An arginine near the end of the target's C-terminal helix marks one edge of this site, offering a positive charge beside a stretch of exposed hydrophobic side chains. The target is tRNA (pseudouridine(54)-N(1))-methyltransferase from Thermofilum, and the binder is a 93-residue miniprotein. All structures and outcomes here come from computation, and no affinity has been measured.

Target sequence: MEKRGVAGSQAVTASREYLVFLGGQPLGDKPLLARIITSAFFLSHDIRRDVALRLIYPESRIRISLLGARLRHIHVDEQSLSGVLRRIERAALSPPQRVLSPHPGVLVEPINRLIVSDACLLVDTRAPWLSRSHVDCNYSCFVISAGSSPENASSMRRVRVTAFPKPVDTILIVLNIELDRICS

Starting binder: MRKKAKELFEKLVEAVLKDDKEGIKEAIKELAKILKVKEDDIHVYNFKALREIKVVVVPKSPENEVLVPEAKIDKNGKLKLSYDEGLEVMLNN

Predicted complex (target, then binder):
């Protein structure tokens, strides 16, 4: 395994990648973002170190990445998270020309393309149920449309995680539970 | 069944707010029994800074709906329980 020395190489070490496509401006809804981050990373005594969360804002062409393996000094209650969110907001309001790291394990970066890898599965309540055959326990990637969508959404493979549409934070919770069941 | 499930959700939420570990365990046991799920299908998320508790029931069988009762605590400490669409369907049957 080769170290690249750039922020992107740390995202490769995660076994679970969640791409959330959001609408509006970055951090326009801080309570929602707090729920998303908590839902993606929450464990009773720690955070999920094997999760990479990507918050994608197509209108602003910004991606915010949270890397569980690298997160430091964060408690997923809202108080400590509020400080991290304010730092992310400042980085996002002055759109970066390069990757910024406002907090350990957090990246704010410009994006040029809104096409996701063919390895990623789009969550869709009209698709076949998520099963063991969809999951590589060394690395799985899921896309959730929560106000916007990737450019290649129409060609993506799809999986169903819930019978009825649910908020994105609920979908993340269910994904973590189902992946725990599959990969245990 | 409907009233009992709602009472048990409220009982669980109150136990979480009091950090009553025995009460949490007992409420989860009773809920699992009435909802016909396993105890480990019931997950509690306490978003303290948002003053919100979310209970997520993820049955192991895909044909069973995910249930998400939520409780919000207002400034006066009063609980407001809400139930998602799947829970309303299940409770009405």
């Amino acid at each position: 395994m080769e170290k690249r020395g750039v922020a992107g190489s740390q995202a490769v070490t995660a076994s679970r990648e969640y791409l959330v496509f959001l609408g509006g401006q970055p951090l326009g809804d801080k309570p929602l973002l707090a729920r998303i981050i908590t839902s993606a990373f929450f464990l009773s005594h720690d955070i999920r170190r094997d999760v990479a969360l990507r918050l994608i804002y197509p209108e602003s062409r910004i991606r915010i990445s949270l890397l569980g393996a690298r997160l430091r000094h964060i408690h997923v209650d809202e108080q400590s998270l509020s400080g991290v969110l304010r730092r992310i907001e400042r980085a996002a309001l002055s759109p970066p020309q390069r990757v910024l790291s406002p907090h350990p394990g957090v990246l704010v970066e410009p994006i040029n393309r809104l096409i996701v890898s063919d390895a990623c599965l789009l969550v869709d309540t009209r698709a076949p149920w998520l099963s063991r055959s969809h999951v590589d326990c060394n690395y799985s990637c899921f896309v959730i449309s929560a106000g916007s969508s990737p450019e290649n959404a129409s060609s993506m493979r799809r999986v169903r995680v819930t019978a009825f549409p649910k908020p994105v934070d609920t979908i993340l919770i269910v994904l973590n539970i189902e992946l725990d069941r599959i990969c245990s | 069944m409907r009233k009992k499930a709602k009472e048990l959700f409220e009982k669980l939420v109150e136990a979480v707010l009091k950090d009553d570990k025995e009460g949490i365990k007992e409420a989860i046991k009773e809920l699992a029994k009435i909802l016909k799920v396993k105890e480990d299908d019931i997950h509690v998320y306490n978003f303290k800074a948002l003053r919100e508790i979310k209970v997520v029931v993820v049955p192991k069988s895909p044909e069973n709906e995910v249930l998400v009762p939520e409780a919000k605590i207002d400034k006066n400490g009063k609980l407001k329980l809400s139930y998602d669409e799947g829970l309303e369907v299940m409770l009405n049957n």

That arginine is target R181. Binder strand residues H43, Y45 and V56, with V58 just beyond, cover target I173, V174 and I177. Binder F47 and L50 lie against target R35, while binder K54 pairs with target D169. Below, residues belong to the binder unless marked as the target's. Each design modifies the incumbent, the best binder so far, and only an improvement replaces it.

Design 1 combines F47->I, A49->Y, L50->V and P62->E. F47 touches target R35 and T38, A49 target E78, L50 target P31 and R35, and P62 target W129. Predicted affinity is essentially unchanged. Y49 reaches target K30, A34, S82 and L85, while I47 loses target R35 and E62 only grazes its partner, so gains may offset losses.

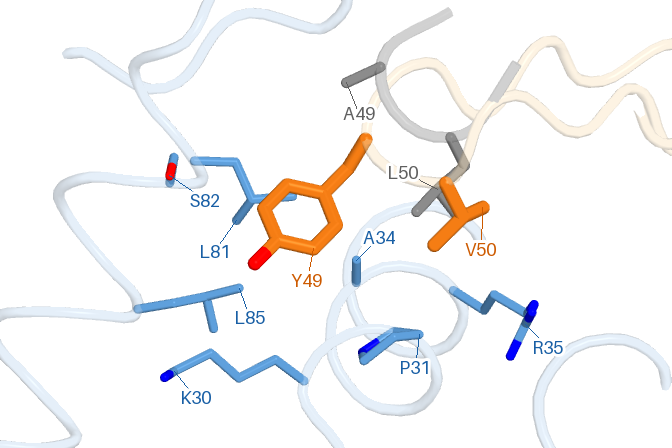
A49->Y and L50->V near target P31, A34, R35 and S82, with old side chains gray, new ones orange and target residues blue. Each close-up shows one of several predicted models, with close polar atoms joined by dashes; the text follows the consensus of the predictions, so the two can differ.

Design 2 makes D41->V, H43->S, E65->D and V68->L. D41 forms a salt bridge with target R181, H43 rests on target I177, E65 engages target A163, F164 and K166, and V68 skims target T170. Predicted affinity decreases. L68 gains packing on target K166 and T170, but the other changed residues nearly disengage. Losing the charge at 41 or the ring at 43 may be responsible.

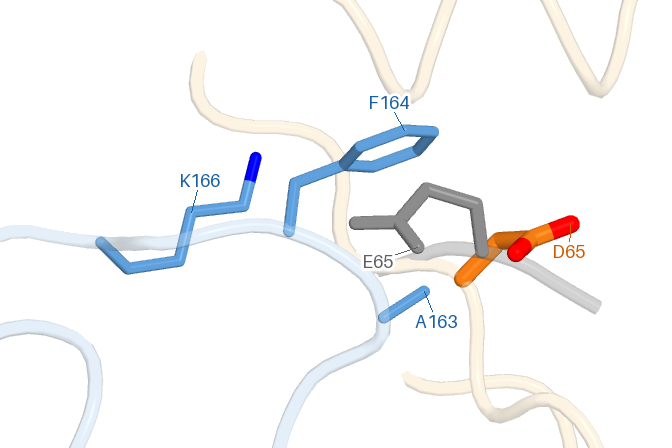
E65->D beside target A163, F164 and K166.

In design 3, P59->L and P62->L replace loop prolines. The backbone of P59 hydrogen-bonds to target R181, and P62 leans on target W129. By the model, binding becomes less likely. Neither leucine keeps a stable contact, and V58 loses its backbone bond to target R181. Proline restricts backbone motion, so the loop may have lost a useful shape.

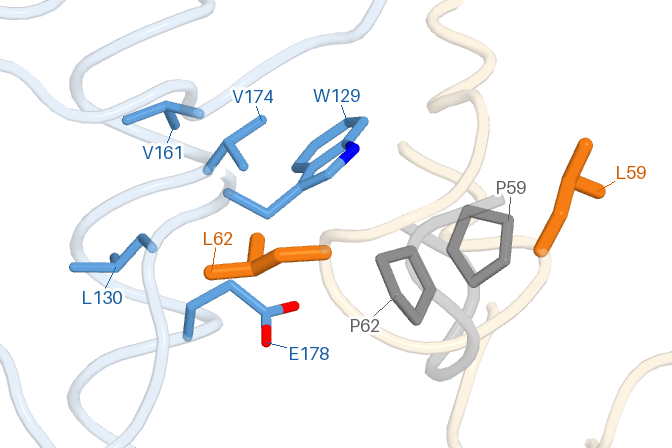
P59->L and P62->L near target W129, V174 and E178.

Design 4 pairs Y45->F with V58->Y. Y45 contacts target F42 and I173, and V58 sits against target V174, I177 and R181. Predicted affinity decreases sharply. F45 retains only target I173, whereas Y58 keeps its partners and adds a hydrogen bond to target E178. The missing hydroxyl at 45 or crowding at 58 could outweigh that bond.

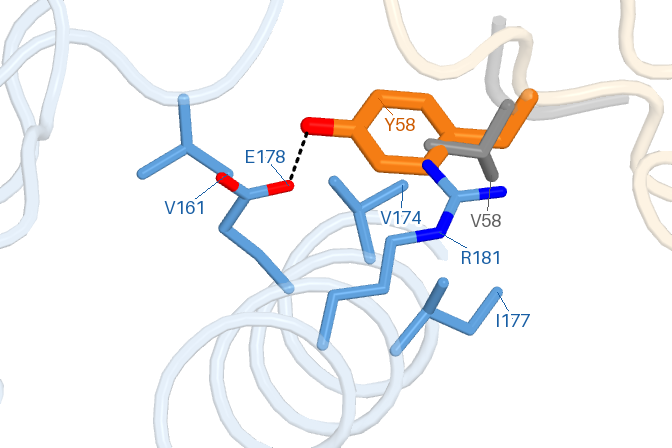
V58->Y among target V174, I177, E178 and R181.

Design 5 introduces K6->E, away from the interface, and A49->M, where alanine touches target E78. Predicted affinity increases, and both substitutions enter the incumbent. M49 spreads across target A34, E78 and L81, and E85 gains a salt bridge to target K166. The flexible methionine plausibly fills space that alanine leaves open, though E6 may also contribute.

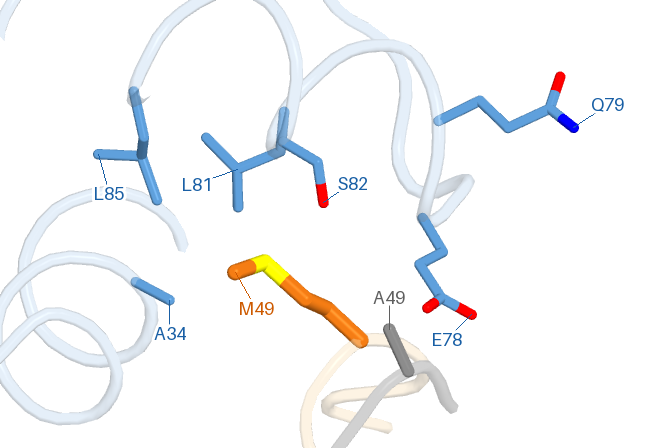
A49->M near target A34, E78 and L81.

Design 6 tries L50->G and K60->P. L50 lies on target P31, A34 and R35, and K60 is close to the similarly charged target R181. Binding is about as likely as before, by the model. Both new residues make only glancing contact, but M49 picks up target K30 and P31, perhaps compensating for the missing leucine.

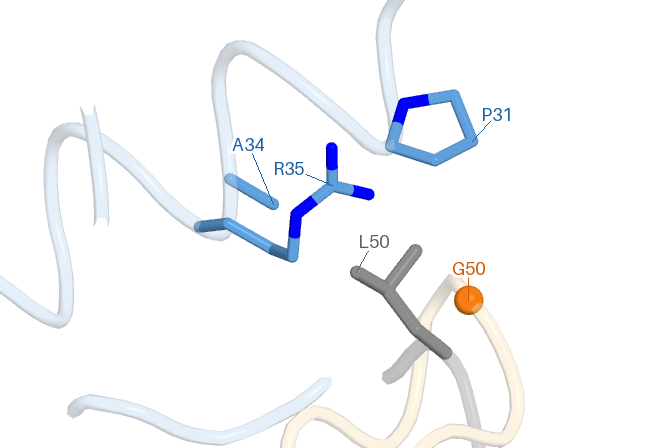
L50->G beside target P31, A34 and R35.

Design 7 carries F47->D, K48->M, K54->N and D84->Y. F47 covers target R35 and T38, K48 brushes target E78, K54 bonds to target D169 and T170, and D84 pairs with target K166. Predicted affinity decreases greatly. The model cannot place this binder reliably, so new contacts are unknown. Removing aromatic packing and charge pairs together is a plausible cause.

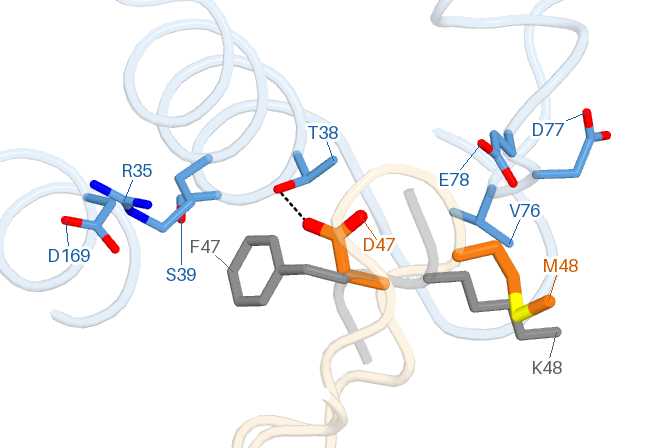
F47->D and K48->M with target R35, T38 and E78.

Design 8 again makes F47->D, at the ring covering target R35 and T38, now with V68->S at the fringe of target T170. The model finds binding far less likely. S68 hydrogen-bonds to that threonine, but D47 scarcely reaches target T38. A short, charged side chain probably cannot replace the ring's broad surface, although the serine's effect is not isolated.

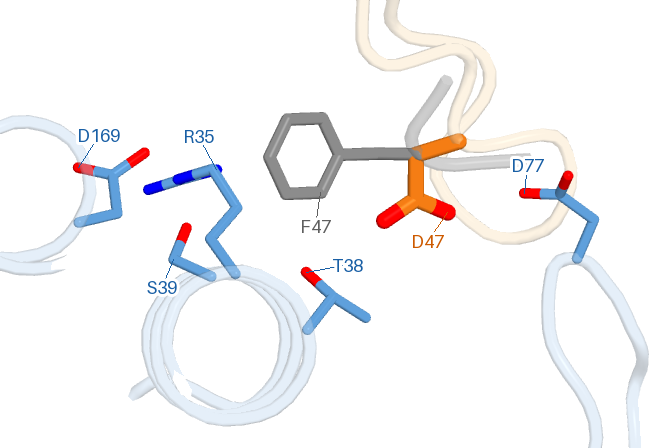
F47->D near target R35, T38 and D169.

Design 9 makes P62->S and E65->K. P62 touches target W129, while E65 bonds to the backbone of target A163 and F164 and pairs with target K166. Predicted affinity holds roughly steady. Neither new residue maintains contact, and V66 loses target T162 and K166. These loop interactions appear more dispensable than the structure suggests.

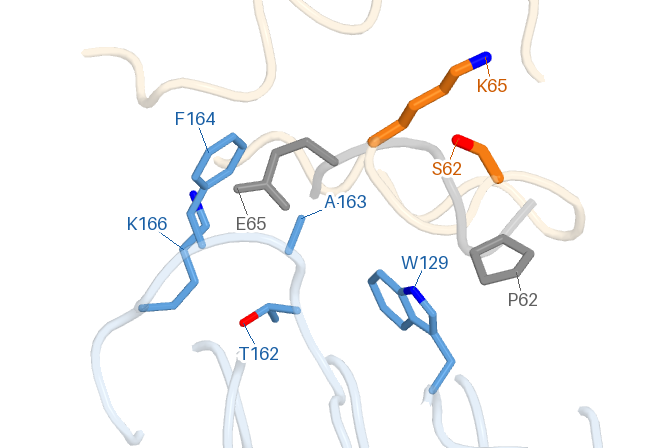
E65->K and P62->S near target W129, F164 and K166.

Design 10 combines H43->D, F47->D, E52->F and E65->D. H43 meets target I177, F47 target R35 and T38, and E65 target A163, F164 and K166; E52 forms a salt bridge with target R35. Predicted affinity decreases. D43 gains a salt bridge to target R181, D47 hydrogen-bonds to target T38, F52 rests on target R35, and D65 keeps most contacts. The new polar bonds may not repay the lost ring at 47 and charge at 52.

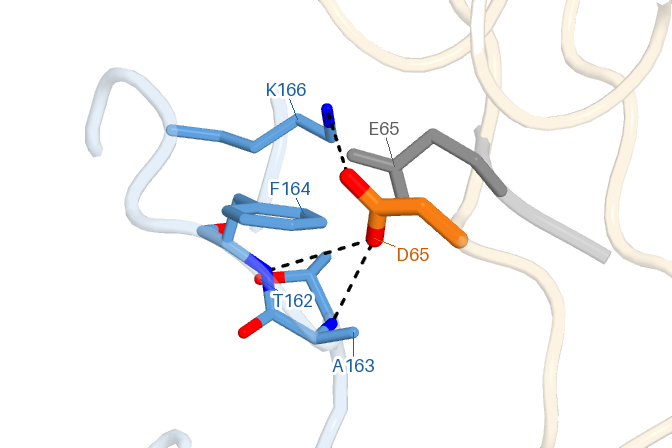
E65->D with target T162, A163, F164 and K166.

Design 11 makes D40->E, L50->F, K60->M and V66->A. D40 and K60 lie near target R181, L50 contacts target P31, A34 and R35, and V66 contacts target T162, K166 and V174. It is less likely to bind, by the model. F50 moves toward target T38, M60 reaches target W129, T162 and V174, and A66 almost detaches. The whole binder shifts, suggesting that the redistributed bulk disturbs the fit.

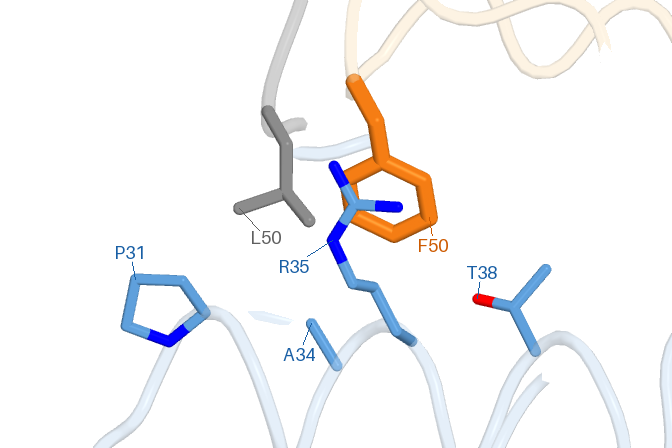
L50->F among target P31, A34, R35 and T38.

Design 12 enlarges two side chains with Y45->W and V66->L. In this incumbent Y45 touches target I173, and V66 target T162, K166 and V174. Predicted affinity decreases. W45 adds target T38 and S39, but L66 lacks the backbone bond to target K166, and E65 loses hydrogen bonds. Similar loop losses are tolerated in design 9, so crowding may be the better explanation.

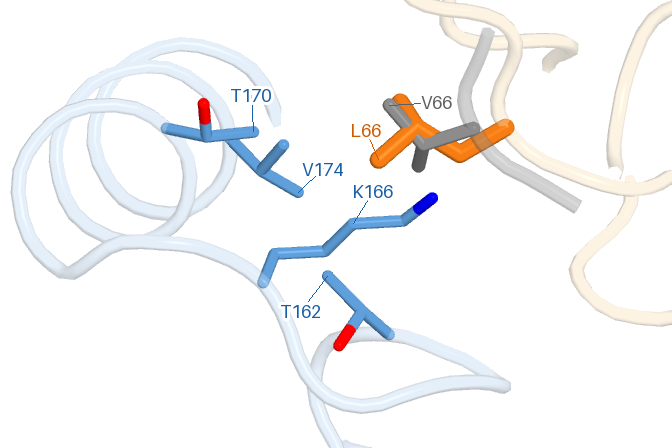
V66->L near target T162, K166 and V174.

Design 13 brings I53->M, K60->R, E63->D and L79->I. Only K60 has a regular neighbor across the interface, target R181. The model makes binding more likely, and all four substitutions are carried forward. R60 now packs against target R181 despite their shared charge. Arginines can stack their flat guanidinium groups, which might help here, but indirect effects of the other substitutions remain possible.

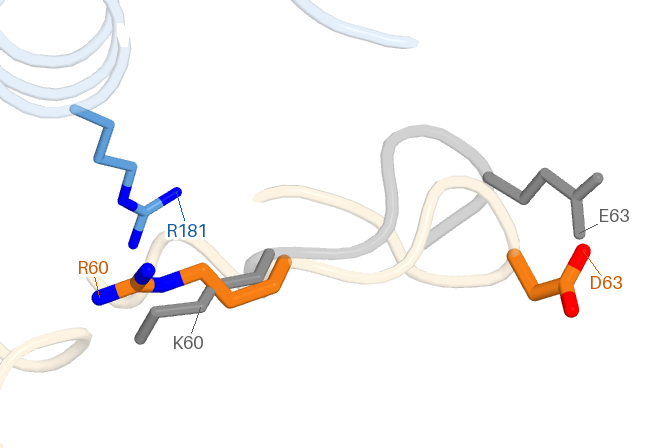
K60->R and E63->D with target R181.

Design 14 tests D41->E, F47->L, M49->E and R60->L. D41 and R60 engage target R181, F47 covers target R35 and T38, and M49 now rests on target A34 and S82. There is a large decrease in predicted affinity. Both leucines keep their packing partners, but E41 loses the salt bridge and E49 touches only target L81. The broken charge pair, or a charge replacing methionine, may explain it.

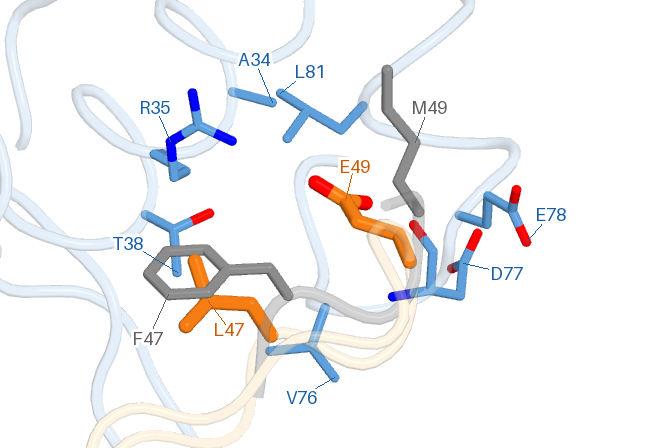
M49->E and F47->L near target A34, R35, T38 and L81.

Design 15 makes V56->M, over target I173, and R60->E, against target R181. Predicted affinity decreases. Both contacts persist, yet E60 forms no salt bridge and V58 stops packing on target R181. The longer methionine may disturb the strand's fit, or glutamate may suit this spot less than arginine does.

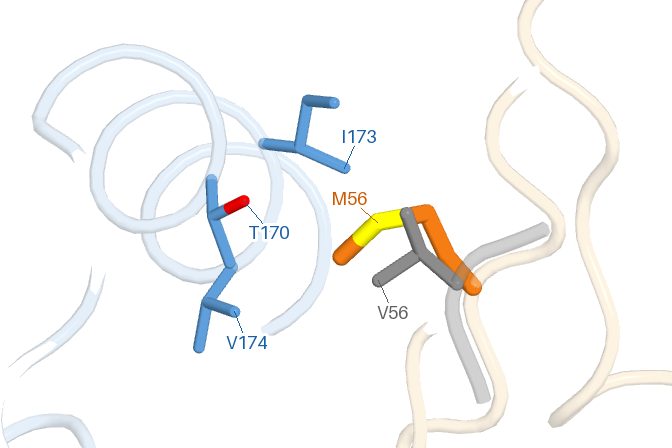
V56->M beside target T170, I173 and V174.

In design 16, E7->K and S61->N alter residues without lasting target contacts. Predicted affinity stays about level. The replacements also remain out of contact, which probably explains the lack of effect.

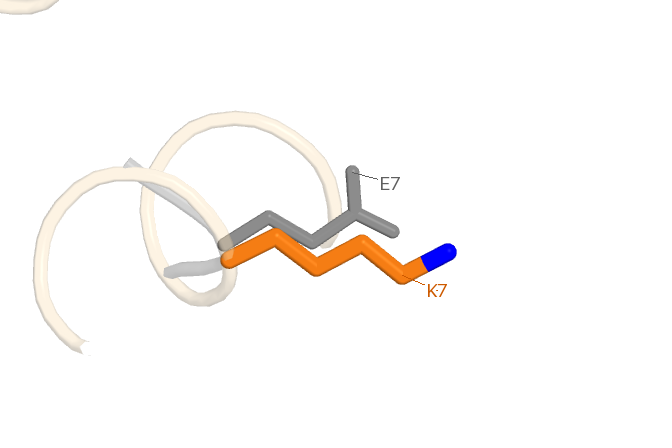
E7->K, with no target residue near enough to draw.

Design 17 combines Y45->D, F47->Y, E52->K and E65->H. Y45 contacts target F42 and I173, F47 target R35 and T38, E52 target R35, and E65 target A163, F164 and K166. By the model, binding is much less likely. No dependable arrangement of the complex emerges. Plausibly, an acid facing hydrophobic surface and a lysine facing arginine both oppose docking.

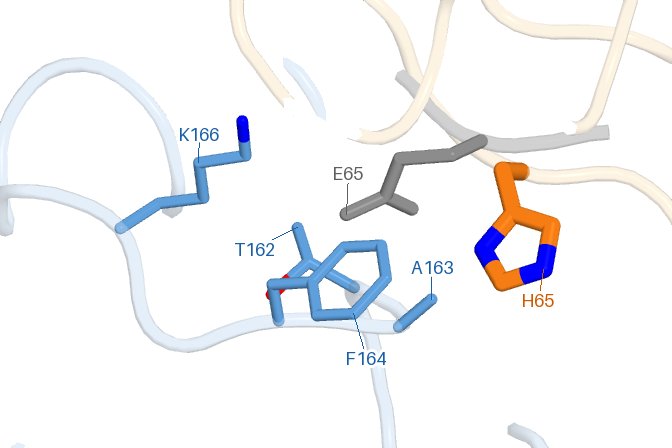
E65->H with target A163, F164 and K166.

Design 18 makes K54->R, V58->I, V68->G and E85->Y. K54 bonds to target D169 and T170, V58 covers target V174, I177 and R181, V68 grazes target T170, and E85 meets target F164 and K166. Predicted affinity decreases steeply. I58 keeps its contacts, G68 has none, and Y85 gives up a salt bridge. R54 still pairs with target D169 but loses target T170 and approaches target R35, so repulsion may contribute.

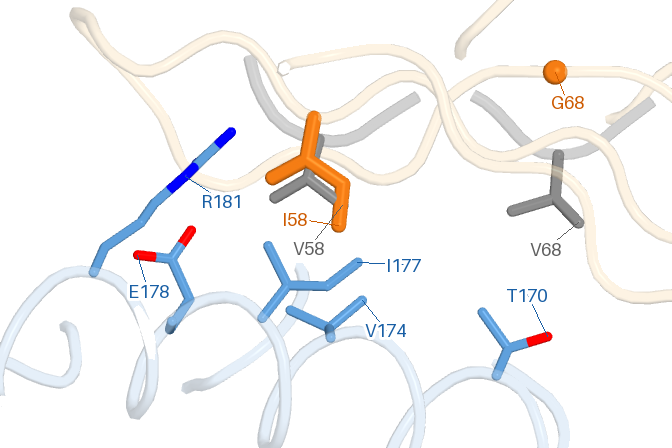
V58->I and V68->G near target T170, V174, I177 and R181.

The best binder overall is design 13, with higher predicted affinity than the start and a confidently modelled interface. It carries K6->E, A49->M, I53->M, K60->R, E63->D and L79->I.

Final binder: MRKKAEELFEKLVEAVLKDDKEGIKEAIKELAKILKVKEDDIHVYNFKMLREMKVVVVPRSPDNEVLVPEAKIDKNGKIKLSYDEGLEVMLNN

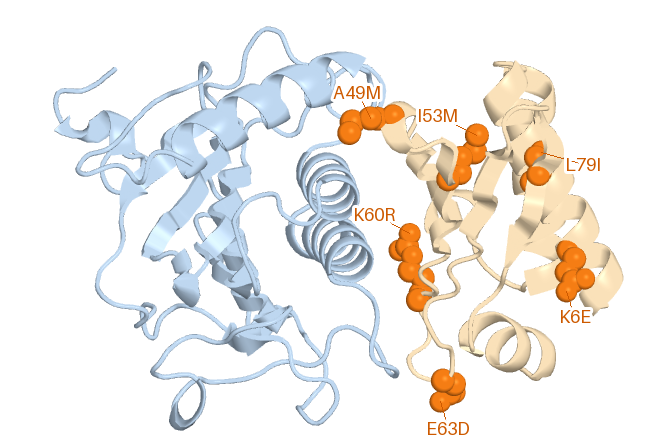
The final complex, with the target pale blue, the binder pale orange and side chains that differ from the start as orange spheres.

Because substitutions arrive in groups, preferences at single positions are inferences. The predictions favor a closely fitted cover for target I173, V174 and I177: histidine at binder position 43, tyrosine at 45, and compact valines at 56 and 58, followed by P59. They also favor a hydrophobic side chain at 47, such as phenylalanine over target R35 and T38, and methionine at 49 near target A34. Around this core, the favored design pairs D41 with target R181, E52 with target R35 and K54 with target D169, and packs R60 against target R181.

Positions 50, 62 and 65 can give up contacts at little predicted cost. The changes to avoid, by the model, are acids at 45, 47 or 49, extra bulk at 45, 56 or 58, and replacements for D41 or K54, even ones that preserve the charge.